# A nanobody against the strand and helix face of a PqqD family protein

A binder at this site has to satisfy several kinds of chemistry at once. An exposed strand offers polar backbone groups, the neighbouring helices offer nonpolar surface, and charges of both signs lie close by. The target was a PqqD family protein from the Terrabacteria group, possibly a single domain of it. Nothing here was made or assayed, so all structures and binding effects are computed predictions.

Target sequence: MSAPFLAAELDGEVVLLDVAKARLIHLDSAARRVWEACEGRTTAEMTATLGGPEQHLAESLRSLADAGVLWEEDGRWRRASLRWVGPR

Starting nanobody: QVQLVESGGGSVQAGGSLRLSCAASGSISSFNSVGWFRQAPGKEREGVAALLTKSGLTYYADSVKGRFTVSLDNAKNTVYLQMNSLKPEDTALYYCAAHNRRFIISLQADDYDYWGQGTQVTVSA

Predicted structure:
């Protein structure tokens, strides 16, 4: 769990480079909102905060976890570590 | 079951160009990402270029950056790899591959679930 992502922002979206795995992860505006809101929250708390169908939120969280940019620990979501690069 | 079929391979002299095509039996944009890989005899398969089908975001191996371009034509249901300034080192069997993992664009073969049979590219000195 400590593999750093190199992060860049472009027009409100985020691109993350997983240096260890030669992957890029692209977070559009909707995925970015989910990812930014997740730290320290349960899925139920996120549903209350973001609104919308809980199933859609759960699917987004699962997909982001599959990409390695967040994970669930003791029922609460955690975000991966970032190093911001480029003009920020 | 979706099938991927590559075409456009052949022999060219160094400095030449080729365009590879990858067609899918279903909609190619239904995959989240499509990538190109290559394998030369006696070497490991390596990622060359990949794109996200919705955003068009691309990712290239350093060895081909500036020379190769991956693109998607939704109307023709085809992903292309334009290869310019070809070198003998580019000689390999080239594969099209795809996956449905959201958000990921990858040059790691293990991230891909669907593979074509490959098309040979041979570059003479």
């Amino acid at each position: 769990m400590s593999a750093p992502f190199l992060a860049a922002e472009l027009d409100g979206e985020v691109v993350l480079l997983d240096v260890a795995k030669a992957r890029l992860i692209h977070l559009d505006s909707a995925a970015r909102r989910v990812w930014e809101a997740c730290e320290g929250r349960t899925t139920a708390e996120m549903t209350a905060t973001l609104g919308g169908p809980e199933q859609h939120l759960a699917e987004s969280l699962r997909s982001l976890a599959d990409a390695g940019v967040l994970w669930e620990e003791d029922g609460r979501w955690r975000r991966a570590s970032l190093r911001w690069v480029g003009p920020r | 079951q979706v099938q991927l079929v590559e075409s456009g391979g052949g022999s060219v002299q160094a400095g030449g160009s080729l365009r590879l095509s990858c067609a899918a039996s279903g909609s190619i944009s239904s995959f989240n990402s499509v990538g190109w890989f290559r394998q030369a005899p006696g070497k490991e398969r390596e990622g060359v270029a990949a794109l996200l089908t919705k955003s068009g975001l691309t990712y290239y191996a350093d060895s081909v950056k500036g020379r190769f371009t991956v693109s998607l034509d939704n109307a023709k249901n085809t992903v292309y790899l334009q290869m310019n300034s070809l070198k003998p080192e580019d000689t390999a069997l080239y594969y099209c591959a795809a996956h449905n993992r959201r958000f990921i664009i990858s040059l790691q073969a293990d991230d891909y679930d669907y593979w074509g049979q490959g098309t040979q590219v041979t570059v003479s000195a």

Numbering runs sequentially along each chain, without an antibody scheme. Replacements were always in the binder, and each design was compared with the working design, the best one up to that point.

## CDR3 along the target strand

The first design was L52M+I105P. Binder Leu52, in CDR2, had rested against target His26, while Ile105, in CDR3, touched target Leu24 and shared a backbone hydrogen bond with it. Engineered into the starting nanobody, the pair was predicted to loosen binding greatly, and no reliable complex emerged. Proline lacks a backbone NH and pairs poorly with strands, making it the likelier cause, though it was not tried alone.

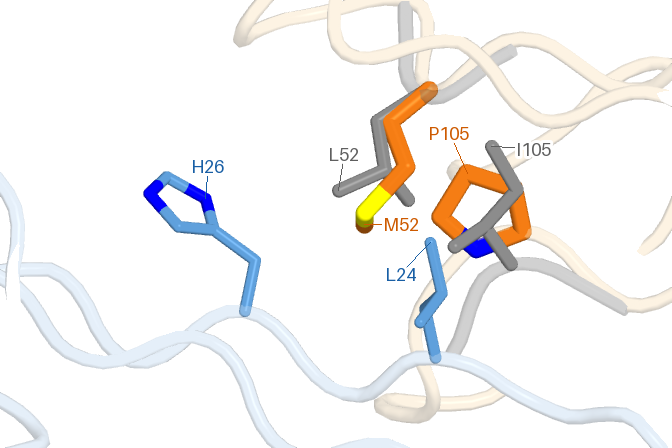
L52M+I105P overlaid on the starting pose near target Leu24 and His26, with old side chains gray, new ones orange and target residues blue. Each close-up shows one of several predicted models, with close polar atoms joined by dashes; a bond that most other predictions lack is treated as absent in the text.

Next came F103L. Binder Phe103 had made a backbone hydrogen bond to target His26 and laid its ring against the helix residues Ala31, Ser63 and Leu64. The substitution reduced predicted affinity. Leucine kept those contacts, but the salt bridge from binder Arg101 to target Asp66 disappeared. A smaller side chain may have filled the space less well and let the loop shift.

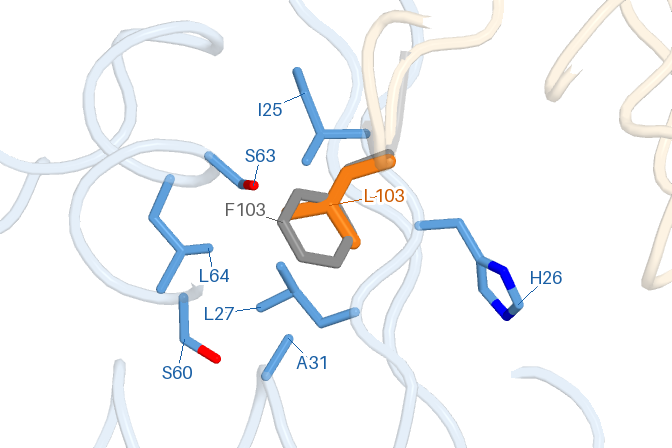
F103L among target His26, Ala31, Ser63 and Leu64.

L57I+F103A changed that same ring along with binder Leu57, which had leaned on target His26. Modelled binding suffered badly, and the binder had no dependable placement. Alanine probably left the ring's space empty, although the isoleucine may have contributed.

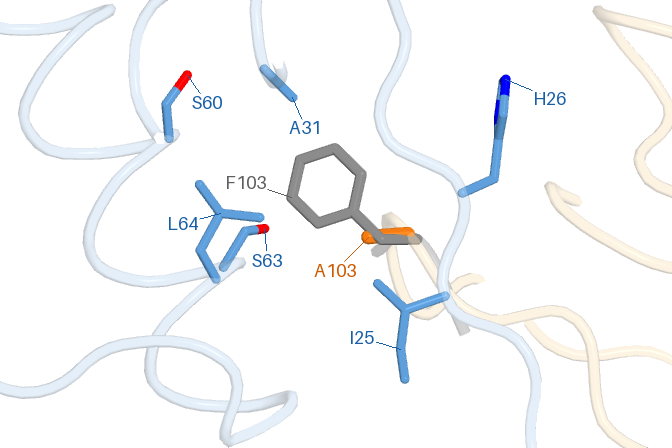
F103A with target His26, Ala31, Ser63 and Leu64.

F103L+D111G combined the leucine with a replacement of binder Asp111, the salt-bridge partner of target Arg23. It weakened predicted binding severely and gave no trustworthy pose. F103L alone had cost less, which suggested that losing the charge pair, or gaining glycine's flexibility, did further damage.

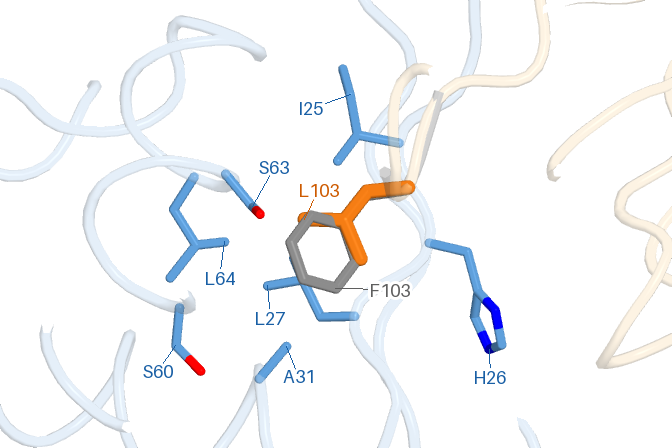
F103L beside target Ile25, His26, Leu27 and Leu64.

## The rim and the Lys21 end of the site

T53I+D113A replaced binder Thr53 and Asp113, neither of which had steady contact with the target. It probably left the binder holding on more tightly, by the prediction, and it became the working design. Neither new residue engaged the target, and binder Gln108 lost its hydrogen bond to the backbone of target Lys21. The contacts did not explain the gain, and neither replacement could be credited alone.

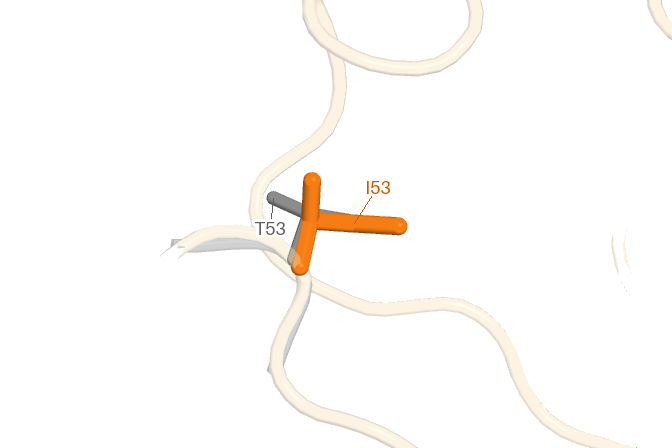
T53I, with no target residue close enough to draw.

Q108N shortened binder Gln108, which by then only lay against target Lys21. Built into the working design, it tightened predicted binding and was carried forward. Asparagine restored the hydrogen bond to the Lys21 backbone, perhaps because its shorter, less flexible side chain placed the amide more easily.

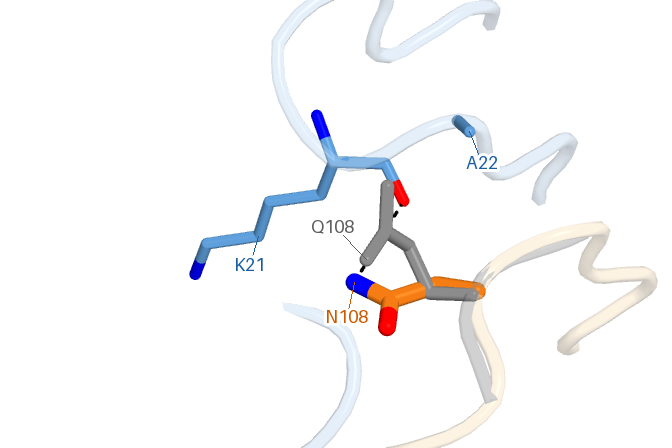
Q108N next to target Lys21 and Ala22.

N100R put a positive charge on binder Asn100, which had no lasting target contact. The substitution was roughly neutral for computed affinity and was not kept. Arginine found no partner on the target either.

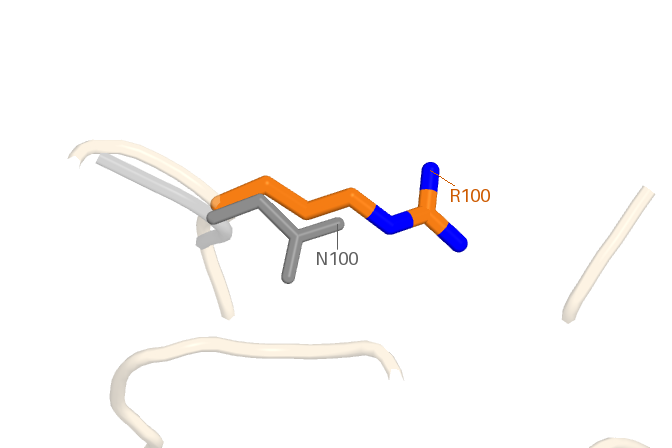
N100R, with no target residue within drawing range.

## Around His26 and the helices

F103V placed a small, branched side chain where binder Phe103 had met target Ala31, Ser63 and Leu64. Predicted binding suffered. Valine kept the backbone bond to His26 and touched Ile25 on the target strand, but lost the helix contacts. It was apparently too short to reach across.

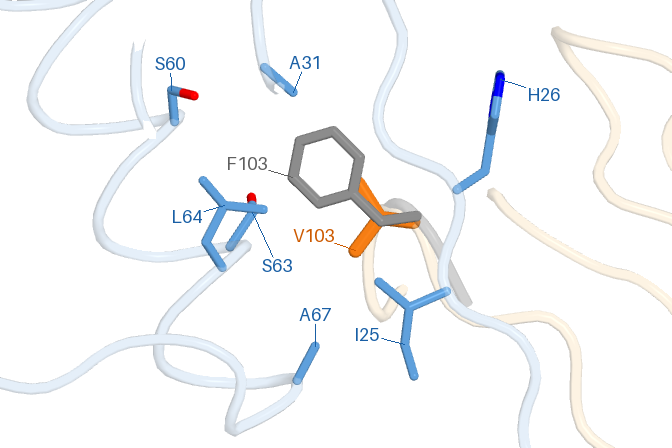
F103V among target Ile25, His26, Ala31, Ser63 and Leu64.

L52G removed the side chain of binder Leu52, which had pressed against target His26. It strengthened modelled binding and joined the working design. Glycine made no steady target contact. Leucine may have crowded His26 or constrained CDR2, but the contacts alone did not account for the improvement.

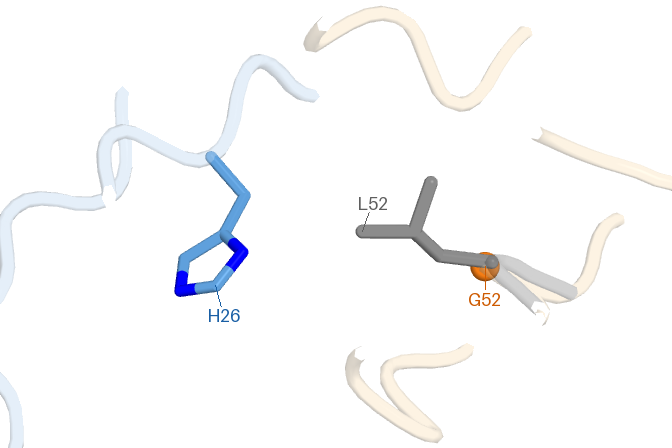
L52G near target His26.

I105W enlarged binder Ile105, the backbone partner and side-chain neighbour of target Leu24. The prediction was for much weaker binding. Tryptophan kept the backbone bond and spread over target Val15, Leu24, Ile25 and His26, while binder Ser106 gained contact with target Arg23. The extra contacts did not explain the loss, though so bulky a ring may have strained the fit along the strand.

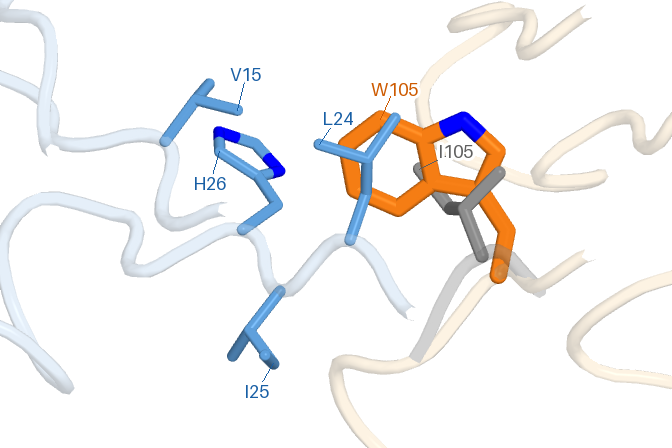
I105W against target Val15, Leu24, Ile25 and His26.

I104F introduced a ring at binder Ile104, which had sat against target Arg23 and Ala67. In the working design it roughly preserved predicted binding, and it was not adopted. Phenylalanine kept both contacts and added target Ile25, and binder Leu57 reached target Leu24, but binder Asn108 lost its bond to Lys21. These gains and losses may have cancelled.

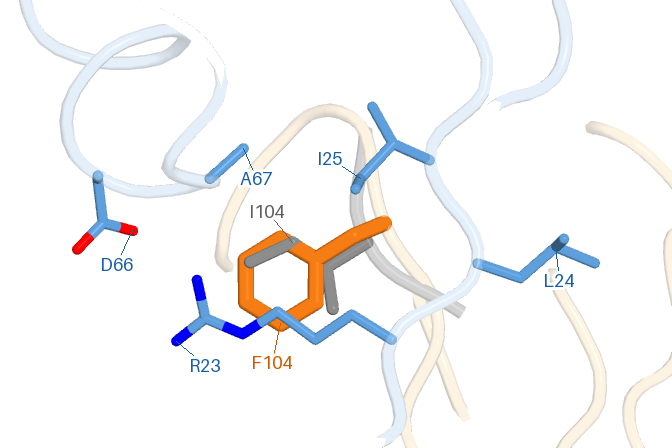
I104F among target Arg23, Ile25 and Ala67.

F103Q+S106K changed binder Phe103, whose ring now also touched target Leu27, and Ser106, which only grazed target Lys21, Ala22 and Arg23. The pair sharply reduced expected affinity and yielded no credible complex. Glutamine would put a polar amide in largely nonpolar surroundings, and lysine would add a positive charge near two others. Either could have been responsible.

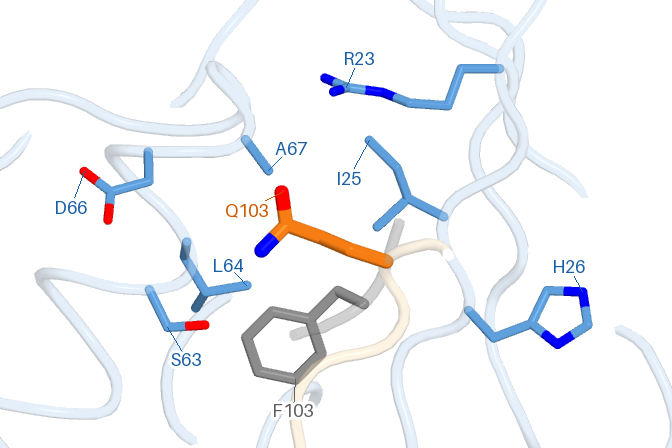
F103Q with target Ile25, His26, Ser63 and Leu64.

## The edges of the CDR loops

N108E gave a negative charge to binder Asn108, which had hydrogen-bonded to the backbone of target Lys21. Computed binding was essentially unaffected, so asparagine stayed. Glutamate instead touched target Ala22 and bonded to its backbone, and binder Leu107 also settled against Ala22. One backbone bond seemed to stand in for another, and no salt bridge formed with Lys21.

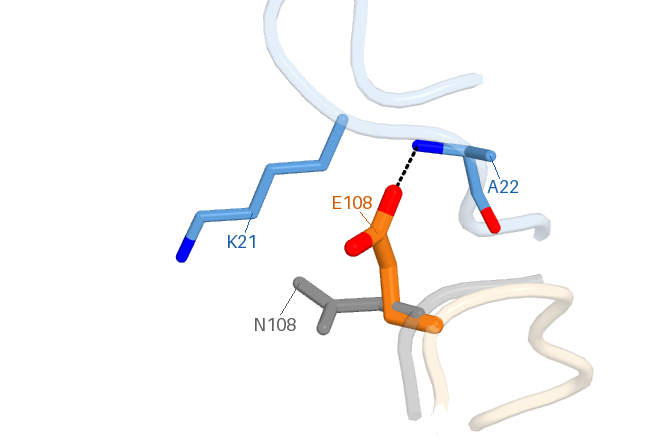
N108E beside target Lys21 and Ala22.

G52A+D110K altered binder Gly52 and Asp110, both without stable target contacts. It left predicted binding about the same and was set aside. Neither new side chain engaged the target, suggesting room for a methyl group at 52 and tolerance of a reversed charge at 110, at least in combination.

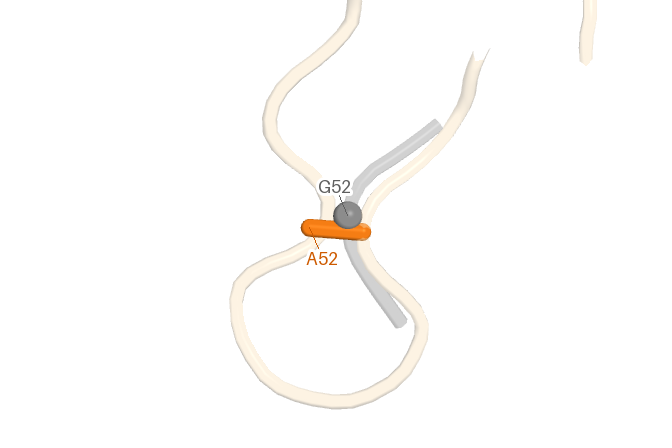
G52A, with no target residue near enough to show.

N32D made binder Asn32 acidic, at a CDR1 position with no steady hold on the target. The model suggested that the binder held on about as tightly as before, and the replacement was dropped. Aspartate also stayed out of contact, presumably too far away to use the target's positive charges.

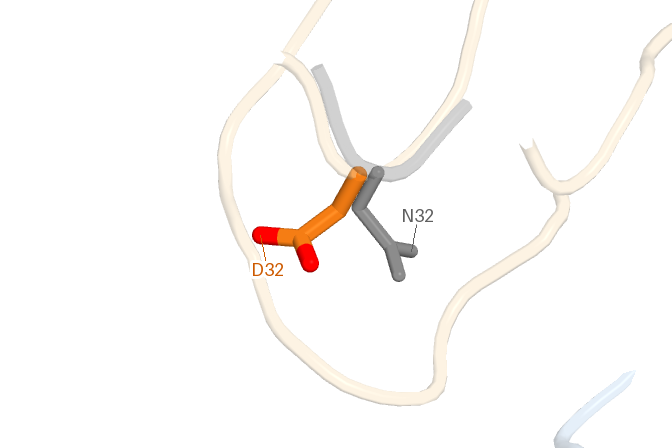
N32D, with no target residue close enough to appear.

I104V+N108Q trimmed binder Ile104, which had touched target Arg23 and Ala67, and lengthened Asn108, the hydrogen-bond partner of target Lys21. Together they loosened predicted binding. Valine kept both neighbours, and glutamine both touched Lys21 and bonded to its backbone, so no missing contact explained the result. It agreed with the earlier preference for asparagine over glutamine, though valine's smaller surface may also have mattered.

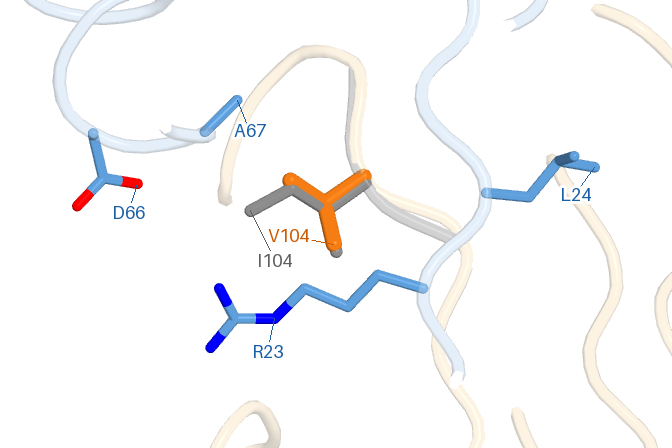
I104V between target Arg23 and Ala67.

S33A removed the hydroxyl from binder Ser33, another CDR1 residue without a steady target contact. The substitution was about neutral for predicted affinity and was not retained. Alanine likewise stayed clear of the target.

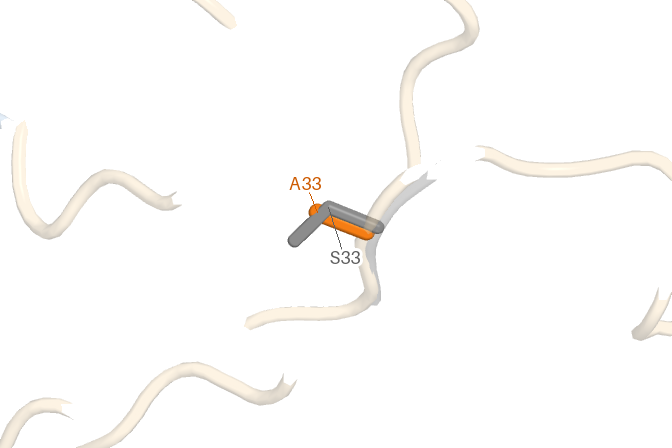
S33A, with no target residue in drawing distance.

## The hollow between strand and helices

F103E put a carboxylate where binder Phe103 had lain against target Leu27, Ala31, Ser63 and Leu64. Modelled binding suffered. Glutamate kept the backbone bond to His26, touched His26, Ser63 and Leu64, and hydrogen-bonded to Ser63, but lost Leu27 and Ala31. The new bond probably could not repay the lost nonpolar contact and the partial burial of a charge.

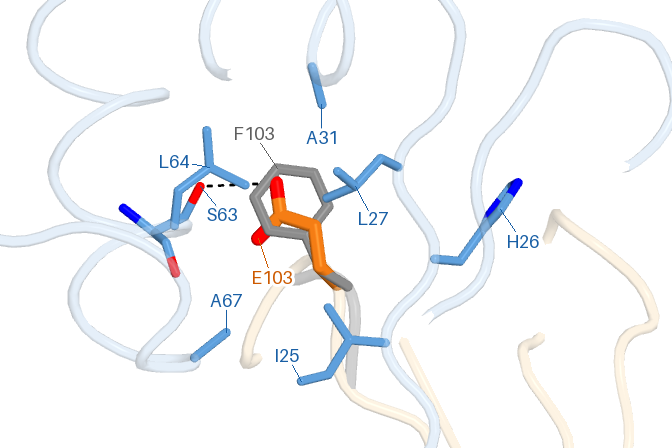
F103E among target His26, Leu27, Ala31, Ser63 and Leu64.

F103V+D111A removed both that ring and binder Asp111's charge opposite target Arg23. It weakened predicted binding greatly. Valine kept the His26 backbone bond but touched only target Ile25 and Ser63. Alanine made no steady contact, and binder Ile104 lost touch with Arg23. F103V alone had cost less, although in an earlier working design, which again suggested that the salt bridge helped hold Arg23 against the loop.

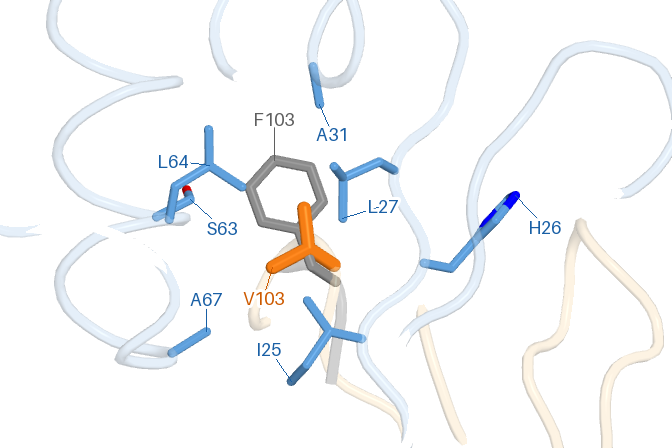
F103V with target Ile25, His26, Ser63 and Leu64.

## What this target wants from a binder

The best design carried L52G+T53I+Q108N+D113A. It was predicted to bind far better than the starting nanobody, with a confidently modelled interface.

Final sequence: QVQLVESGGGSVQAGGSLRLSCAASGSISSFNSVGWFRQAPGKEREGVAALGIKSGLTYYADSVKGRFTVSLDNAKNTVYLQMNSLKPEDTALYYCAAHNRRFIISLNADDYAYWGQGTQVTVSA

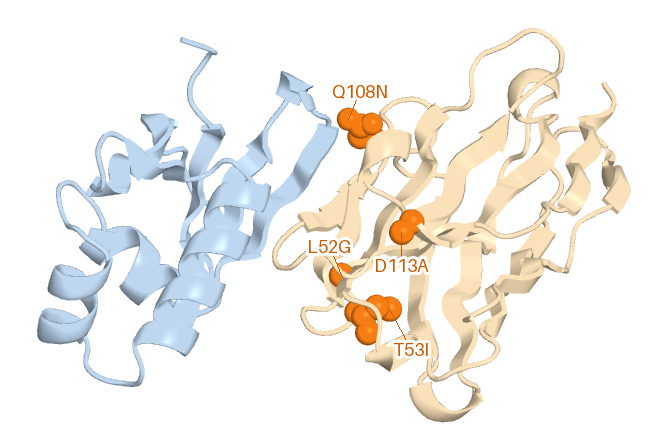
The whole final complex, with the target pale blue, the binder pale orange and side chains that differ from the start as orange spheres.

The predictions favored a CDR3 running along the target strand, with binder residues 103, 105 and 107 making backbone hydrogen bonds to target His26, Leu24 and Ala22. Position 103 did best with phenylalanine, reaching target Leu27, Ala31, Ser63 and Leu64, and every smaller or polar alternative fared worse. Position 105 suited the medium-sized isoleucine, while 104 accepted isoleucine or phenylalanine against target Arg23 and Ala67.

Two salt bridges accompanied this core, from binder Asp111 to target Arg23 and from binder Arg101 to target Asp66. The case for keeping Asp111 came only from paired replacements, and Arg101 was never varied. At 108, asparagine or glutamate bonding to the target backbone was favored. In and beside CDR2, binder Ser55 and Leu57 met target His26, Tyr59 covered target Leu17 and Ala22 through Leu24, and position 52 was best kept small.

The predictions argued against shrinking or charging residue 103, placing tryptophan or probably proline at 105, and removing the acid at 111. They also gave no reason to chase contacts for their own sake, since one predicted gain came from deleting a side chain that touched the target.